Fitting a minibinder to dihydrofolate reductase

The target is dihydrofolate reductase from a Rhodospirillaceae bacterium: MTKMIQGLNLIIVVAIADNGVIGAKGGLPWKISSDLKRVKELTTGKVLLMGRRTYDSIGFPLPNRKTIVLTSDLKFSVPGVSVYRTFSEALVSACYEAIEMGTNQVIAFGGRSIYANAIPLAQTIYKTEVHCSPIGETYFPEYDDAEWTETERQFFPANDKDESAFSFVQLDRKTER

The starting design is a minibinder of 63 residues: NKLLSFLDSSDNPVLKRIFDDMPSEMQEEMAERFEDFIDSGLSSIELIIAFIEIYVELKKKYR

Predicted structure:
Amino acid sequence: MTKMIQGLNLIIVVAIADNGVIGAKGGLPWKISSDLKRVKELTTGKVLLMGRRTYDSIGFPLPNRKTIVLTSDLKFSVPGVSVYRTFSEALVSACYEAIEMGTNQVIAFGGRSIYANAIPLAQTIYKTEVHCSPIGETYFPEYDDAEWTETERQFFPANDKDESAFSFVQLDRKTER
Amino acid sequence: NKLLSFLDSSDNPVLKRIFDDMPSEMQEEMAERFEDFIDSGLSSIELIIAFIEIYVELKKKYR
Repeated sequence: MTKMIQGLNLIIVVAIADNGVIGAKGGLPWKISSDLKRVKELTTGKVLLMGRRTYDSIGFPLPNRKTIVLTSDLKFSVPGVSVYRTFSEALVSACYEAIEMGTNQVIAFGGRSIYANAIPLAQTIYKTEVHCSPIGETYFPEYDDAEWTETERQFFPANDKDESAFSFVQLDRKTER
Repeated sequence: NKLLSFLDSSDNPVLKRIFDDMPSEMQEEMAERFEDFIDSGLSSIELIIAFIEIYVELKKKYR
């Protein structure tokens, strides 16, 4: 059992429906403005590591953040976006960029493959539970609940700007004894 | 040198670039500290993380 190496923080940021869906064709199957605001607060000044489909659903590099895209597509090139073909290359580059920016935080921003690779290494999951059950094609990877402690939960009802009720949840990796 | 073997076997050009850009004194200390991790049973990804964490510490030291 391998410990997280101290000094770098790999953090997962994800919105997950009650049925496990994180995405569908054409992007997110919900509109939760409060989640977009929280995501901006969590990610500004940081390095974002994401897959090609997640990047395409956003459509542009988010301002005041360093975007790194993992893709095997050799033709993909966007000014200001760093591109790598393997998770290990992308992770190394993300850590390097974080140091240059004066932060020790790297954010796994989706999709499923990025999350699957990040889960064994991440210290924290900032999860938004969206209280709906949409039809979707992409699901958050399975992970061992026993390795994680829920340290924060706050529920919000649906409103005129948030299509569904949702909860902000923080999961922290348990310290190994 | 176990670090050079790791860098070659990882086939990770970003790691190699980071290492090659270090001053010689920093490269030597990097190699010394990384040896503590090679025989510890870490996976390839965990070794990559260890490399980066040592690099972060050394970058503060060798500003």

The site centers on a target helix that presents Leu91, Val92, Cys95, Tyr96 and Ile99, with Leu121 and the N-terminal stretch up to Leu8 nearby. The binder's second helix sets Val14, Leu15 and Ile18 against the target helix. Its fourth helix crosses the site with Ile45, Ile48, Ile49, Ile52, Tyr55 and Val56, and makes polar contacts through Glu46, Glu53 and Lys59.

All structures and binding effects here are predicted rather than measured, and may be mistaken. Each candidate is built from the reference, the best design so far, which at first is the starting design. Substitutions always refer to the binder.

Relative to the reference, Ile18→Val/Glu46→Gln/Glu53→Val is predicted to disfavor complex formation. In the reference, Ile18 rests on target Tyr96, Glu46 hydrogen-bonds to target Thr2, and Glu53 bonds to the target backbone from Gln6 to Leu8. A valine side chain cannot make those backbone bonds, which is a plausible cost, but the candidate has no reliable pose in which to check this.

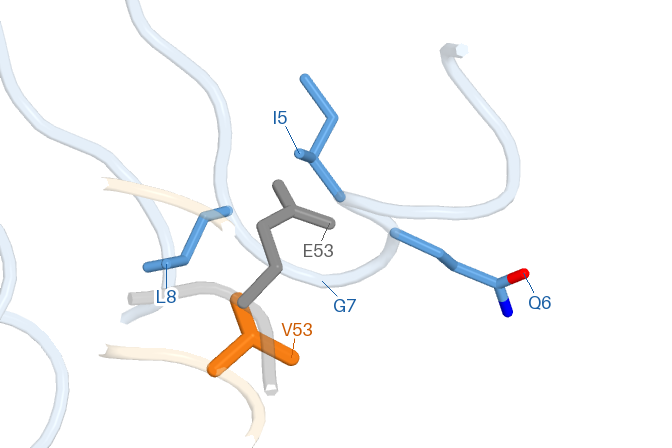
Glu53→Val beside target Ile5, Gln6, Gly7 and Leu8, with the old side chain gray, the new one orange and the target residues blue. Each close-up shows one of several predicted models, with close polar atoms joined by dashes; the text goes by what most predictions agree on, which may be fewer bonds.

If the binder takes on Ile18→Phe, its engagement with the target is expected to be preserved. The ring keeps the contact with target Tyr96 and also reaches target Val92. There is evidently room for a larger side chain, but filling it brings no clear benefit, and the reference stays.

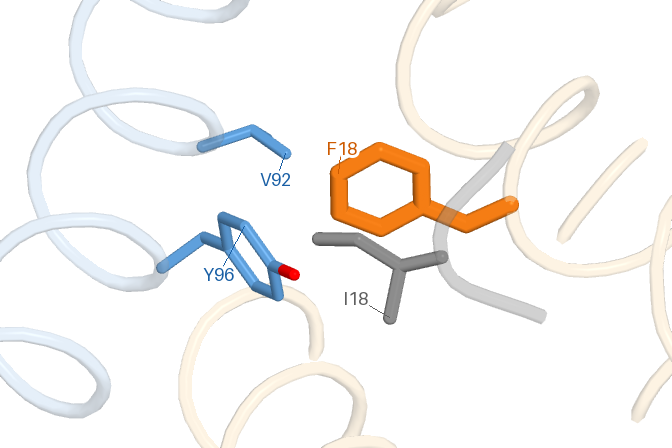
Ile18→Phe with target Val92 and Tyr96.

The Glu53→Gln candidate looks, in prediction, like neither a better nor a worse binder than the reference. The amide still lies against target Ile5 and Gln6, but bonds to the backbone of target Met4 in place of the earlier partners. Position 53 therefore seems not to need a negative charge. The substitution is not kept.

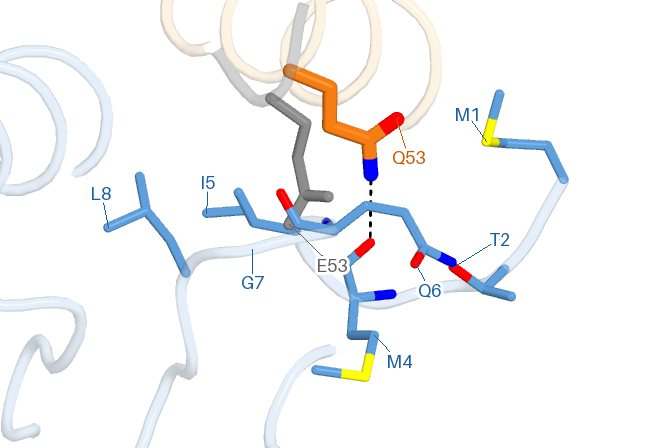
Glu53→Gln along the target's N-terminal stretch, including Met4, Ile5 and Gln6.

Ile18→Val/Ile48→Phe/Lys59→Arg is computed to make complex formation less favorable. The original residues meet target Tyr96, Val92 and Glu100 respectively, the last through a salt bridge. Arginine could preserve that pairing, while phenylalanine might crowd the target helix, but the candidate cannot be placed with confidence and the cause stays open.

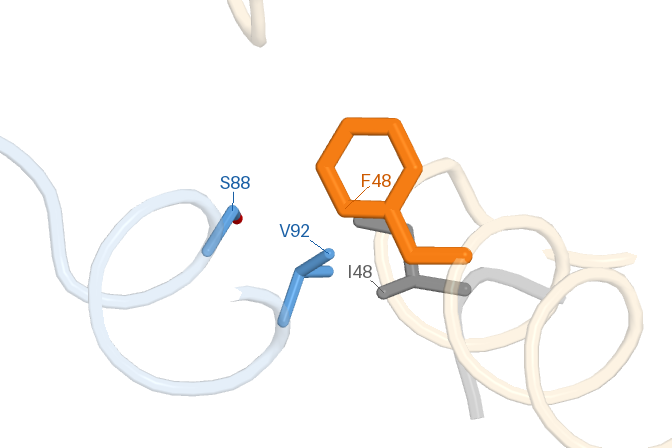
Ile48→Phe near target Ser88 and Val92.

With Glu46→Asp/Ile49→Leu/Glu53→Gln, predicted engagement is about the same. The shorter Asp46 lets go of target Thr2, Leu49 keeps target Ile5 but loses target Leu91, and Gln53 only leans on target Ile5. The starting hydrogen bonds thus appear dispensable, perhaps because water competes well for them. The reference is unchanged.

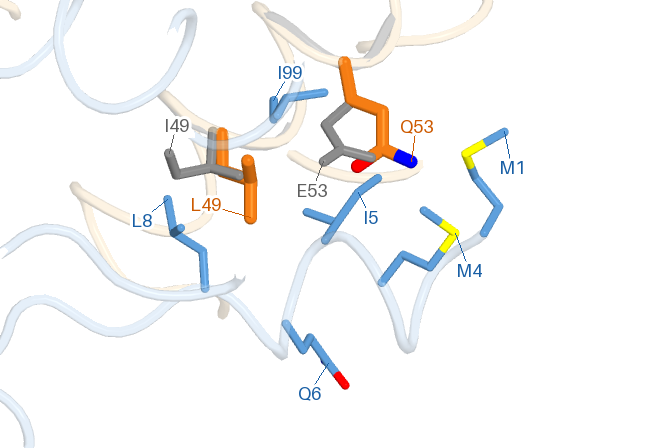
Glu53→Gln and Ile49→Leu near target Ile5, Gln6 and Leu8, with the old binder laid onto the new pose.

The Glu53→Asn candidate is modelled as a better binder than the reference. Asparagine touches target Ile5 and hydrogen-bonds to the backbone of target Gln6, while binder Ile45 and Ile48 lose their contacts. The contacts alone do not explain the gain. Since glutamine also removes the charge without helping, the shorter reach may be what suits this stretch of backbone. This candidate becomes the reference.

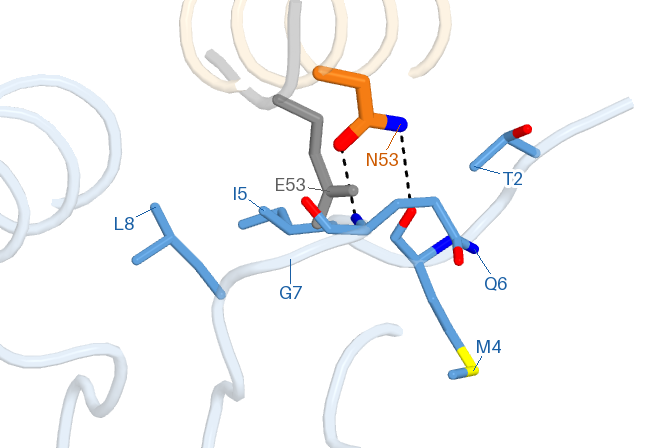
Glu53→Asn with target Ile5, Gln6, Gly7 and Leu8.

Against this reference, Val14→Ala/Ile18→Tyr/Asn53→Gly is predicted to disfavor complex formation strongly. No dependable pose emerges. Alanine offers less surface to target Tyr84, Glu89, Val92 and Ser93, which surround binder Val14. Glycine removes the amide at position 53 and tends to loosen a helix. Either could contribute, as could the new tyrosine near target Tyr96.

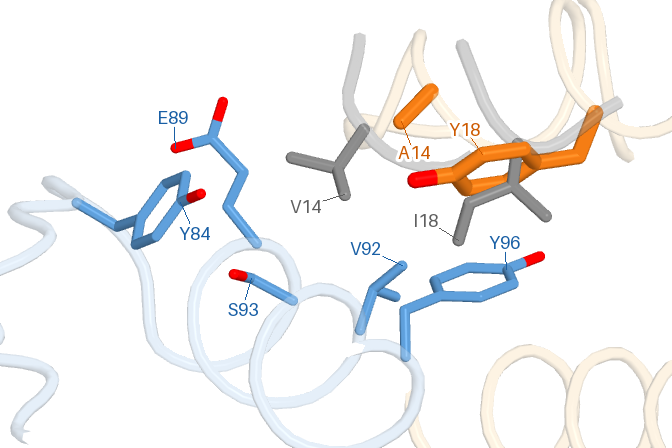
Val14→Ala and Ile18→Tyr with target Tyr84, Glu89, Val92, Ser93 and Tyr96.

If the binder takes on Glu46→Gln/Tyr55→Pro/Val56→Ile, its engagement is expected to be severely impaired. In the reference, Tyr55 covers target Tyr96 and Ile99, Val56 also meets target Ile99, and Glu46 merely grazes the target's N-terminus. Proline is the natural suspect, since it removes an aromatic surface and breaks helical hydrogen bonding, though the pose is uncertain and its effect is not isolated.

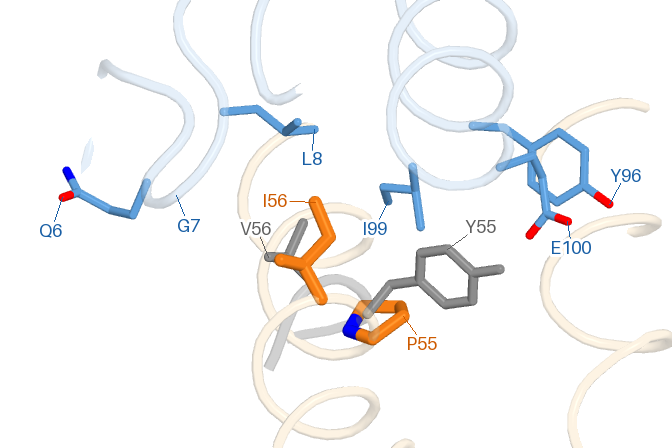
Val56→Ile and Tyr55→Pro near target Leu8, Tyr96 and Ile99, with the candidate laid onto the earlier design's pose.

The Asp11→Gly/Ile45→Leu/Ile52→Met candidate is predicted to be a far better binder than the reference. Leu45 settles against target Phe87, Ser88 and Leu121, where isoleucine had no lasting contact. The longer, flexible Met52 adds target Tyr96 to its contact with target Cys95, and binder Ile48 and Ile49 gain packing on the target helix. Gly11, like the aspartate before it, makes no steady contact. Replacing two β-branched side chains may let the helices sit together more snugly. All three substitutions are carried forward.

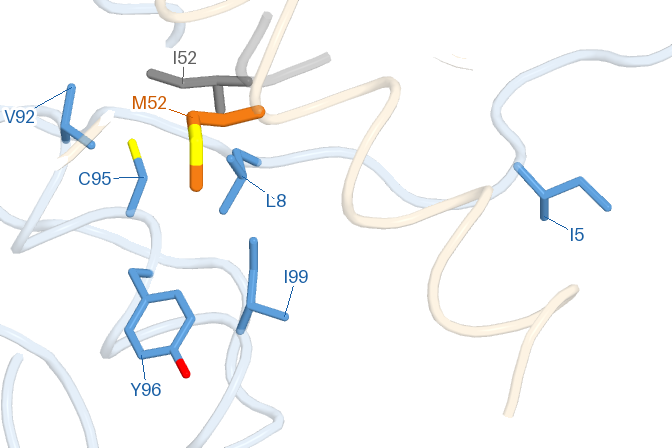
Ile52→Met among target Val92, Cys95, Tyr96 and Ile99.

Relative to the new reference, Asn12→Lys/Val14→Trp/Ile48→Ser is computed to disfavor the complex heavily. Binder Asn12 had hydrogen-bonded to both the side chain and backbone of target Ser88, an arrangement lysine is unlikely to copy. Tryptophan is much larger than the valine nestled against target Tyr84 and Val92, and serine withdraws nonpolar surface from target Leu91 and Val92. Without a trustworthy pose, these remain possible causes.

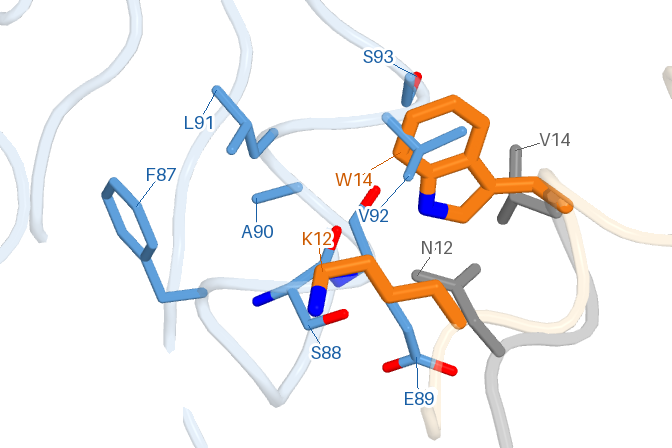
Val14→Trp and Asn12→Lys near target Ser88, Glu89 and Val92, with the candidate laid onto the earlier design's pose.

With Val14→Ala/Ile48→Ala/Lys60→Leu, modelled engagement is impaired. Ala14 keeps target Val92 but loses target Tyr84, Ala48 only brushes the target helix, and Leu60 finds no steady partner. Although binder Ile49 and Met52 gain contacts, Leu45 slips off target Phe87 and Leu121. The two alanines probably leave too little bulk around target Val92.

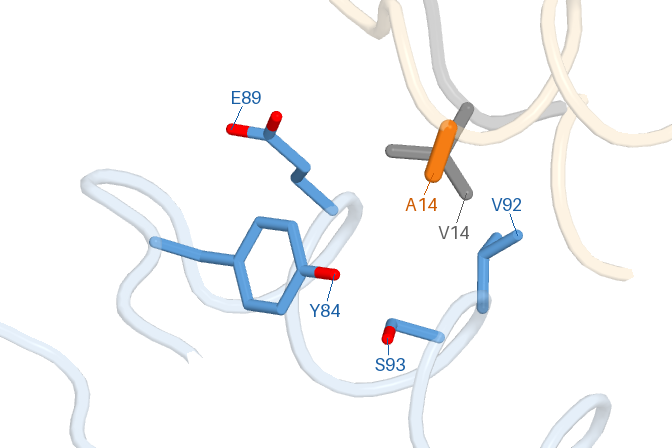
Val14→Ala with target Tyr84, Glu89, Val92 and Ser93.

The Ile48→Thr/Asn53→Asp/Val56→Tyr candidate looks, in prediction, like a much worse binder. Asp53 bonds to the backbone of target Gln6 and Gly7 instead of Leu8, and Tyr56 extends valine's contacts to target Gly7 and Asn104. Thr48, however, scarcely reaches the target, and binder Leu45 again leaves target Phe87 and Leu121. New contacts at one end of the helix apparently do not make up for looser packing at the other.

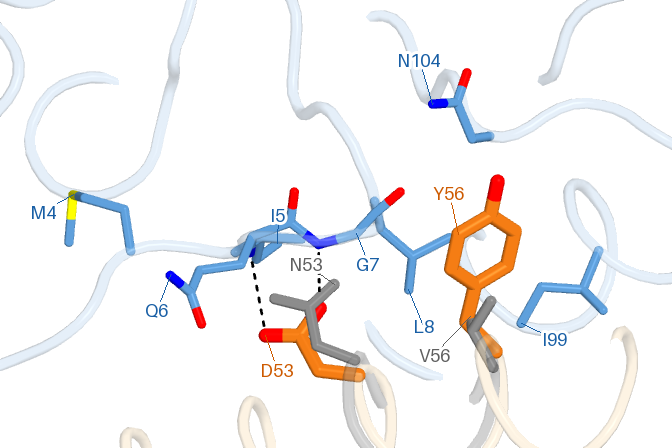
Asn53→Asp and Val56→Tyr with target Gln6, Gly7, Leu8, Ile99 and Asn104.

Ile48→Asn is predicted to disfavor complex formation strongly. Asparagine gains a hydrogen bond to target Ser88 and still touches target Val92, but loses target Leu91. Binder Asn12 loses its backbone bond to target Ser88, and Leu45 gives up the same contacts as before. This single substitution shows that a new hydrogen bond need not repay lost nonpolar packing, and it suggests that position 48 contributed to the preceding three results.

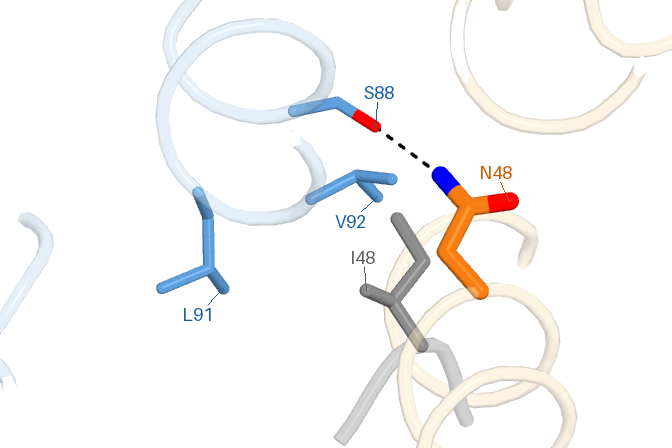
Ile48→Asn with target Ser88, Leu91 and Val92.

If the binder takes on Asp36→Glu/Ile49→Phe/Val56→Phe, its engagement is expected to be enhanced. Where Ile49 met only target Leu91, Phe49 also reaches target Leu8, Leu10, Cys95 and Leu121, a hydrophobic patch spanning strand and helices. Phe56 keeps target Leu8 and Ile99 and adds target Gly7 and Asn104. Glu36 has no stable contact, so the rings are the likelier source of the gain, despite some packing lost at binder positions 14, 45 and 48. This is the new reference.

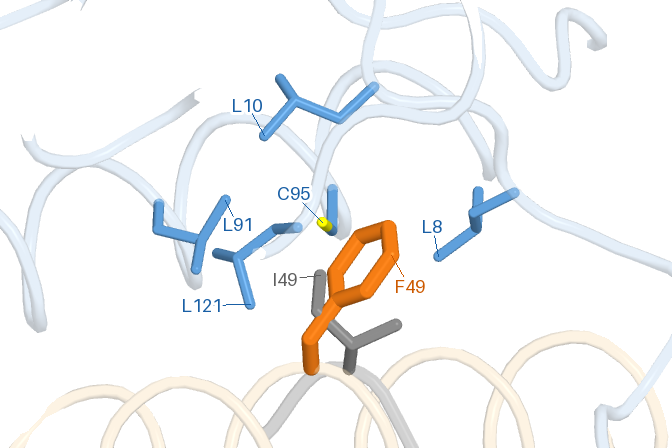
Ile49→Phe among target Leu8, Leu10, Leu91, Cys95 and Leu121.

The Val14→Leu/Met52→Ile/Ile54→Leu candidate is modelled as a far worse binder. Leu14 still meets target Val92, and Leu54 rests on target Ile5. Ile52 retains target Cys95 but gives up target Val92 and Tyr96, while binder Asn12, Pro13 and Tyr55 also shed contacts. This fits the idea that methionine's reach matters, although position 52 never changes alone.

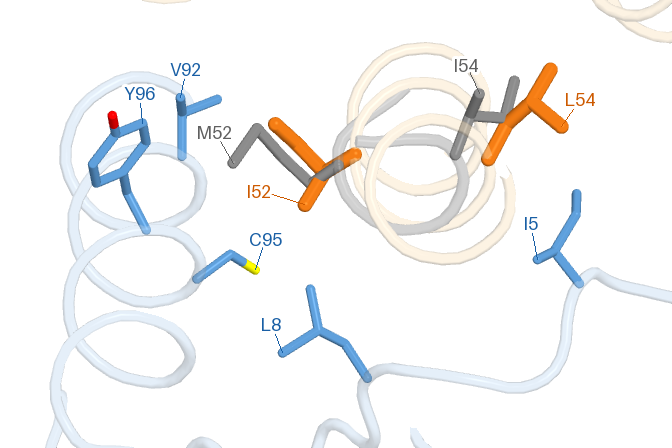
Met52→Ile and Ile54→Leu with target Ile5, Leu8, Val92, Cys95 and Tyr96.

Relative to the reference, Ile18→Val/Phe37→Tyr/Ser40→Met is predicted to favor complex formation. Val18 draws back to a light touch on target Val92 and Tyr96, Tyr37 keeps phenylalanine's contact with target Ile5, and Met40 grazes target Lys3. These direct contacts explain little. Binder Val14, however, gains target Tyr84, Glu89 and Ser93, hinting that the second helix seats better. Val18 also appeared in two poorer candidates, so it cannot be credited alone. All three substitutions are kept.

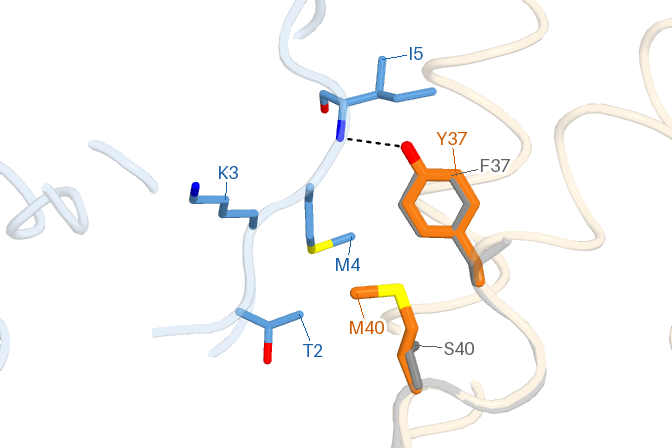
Phe37→Tyr and Ser40→Met beside target Thr2, Lys3, Met4 and Ile5.

With Phe19→Tyr/Asp21→Ser/Glu46→Lys, computed engagement is preserved. Binder positions 19 and 21 have no steady contact before or after. Lys46 keeps target Leu121 and adds target Pro120, and Tyr37 picks up target Met4. The tolerated reversal suggests that charge matters little at position 46. The reference stays.

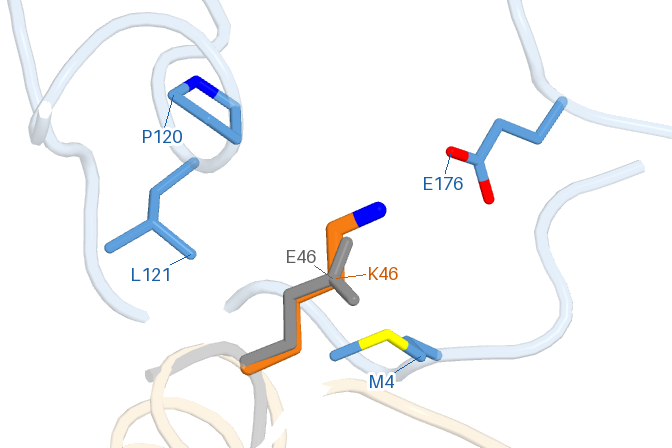
Glu46→Lys with target Met4, Pro120, Leu121 and Glu176.

The best design overall, predicted to bind far better than the start and modelled with a confident interface, carries Asp11→Gly/Ile18→Val/Asp36→Glu/Phe37→Tyr/Ser40→Met/Ile45→Leu/Ile49→Phe/Ile52→Met/Glu53→Asn/Val56→Phe.

Its sequence is: NKLLSFLDSSGNPVLKRVFDDMPSEMQEEMAERFEEYIDMGLSSLELIFAFMNIYFELKKKYR

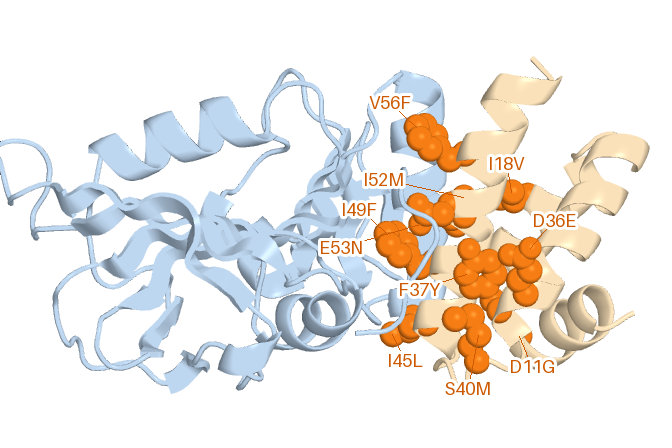
The final complex, with the target pale blue, the binder pale orange and the side chains that differ from the start as orange spheres.

Against this target, the predictions favor a broad hydrophobic face on the binder's fourth helix: leucine at 45 against target Phe87, phenylalanine at 49 between target Leu8 and Leu121, methionine at 52 over target Cys95 and Tyr96, and aromatic rings at 55 and 56 around target Ile99. They also favor keeping isoleucine at 48, which may help seat the helix even though it is not among the final direct contacts.

The favored polar contacts come from short amides, binder Asn53 on the target's N-terminal backbone and binder Asn12 at target Ser88, with a compact valine at 14 against target Val92. The predictions argue most directly against asparagine at 48. With less certainty, because the substitutions came in groups, they also discourage other small or polar residues there, resizing position 14, returning to isoleucine at 52, and placing proline or glycine in the fourth helix.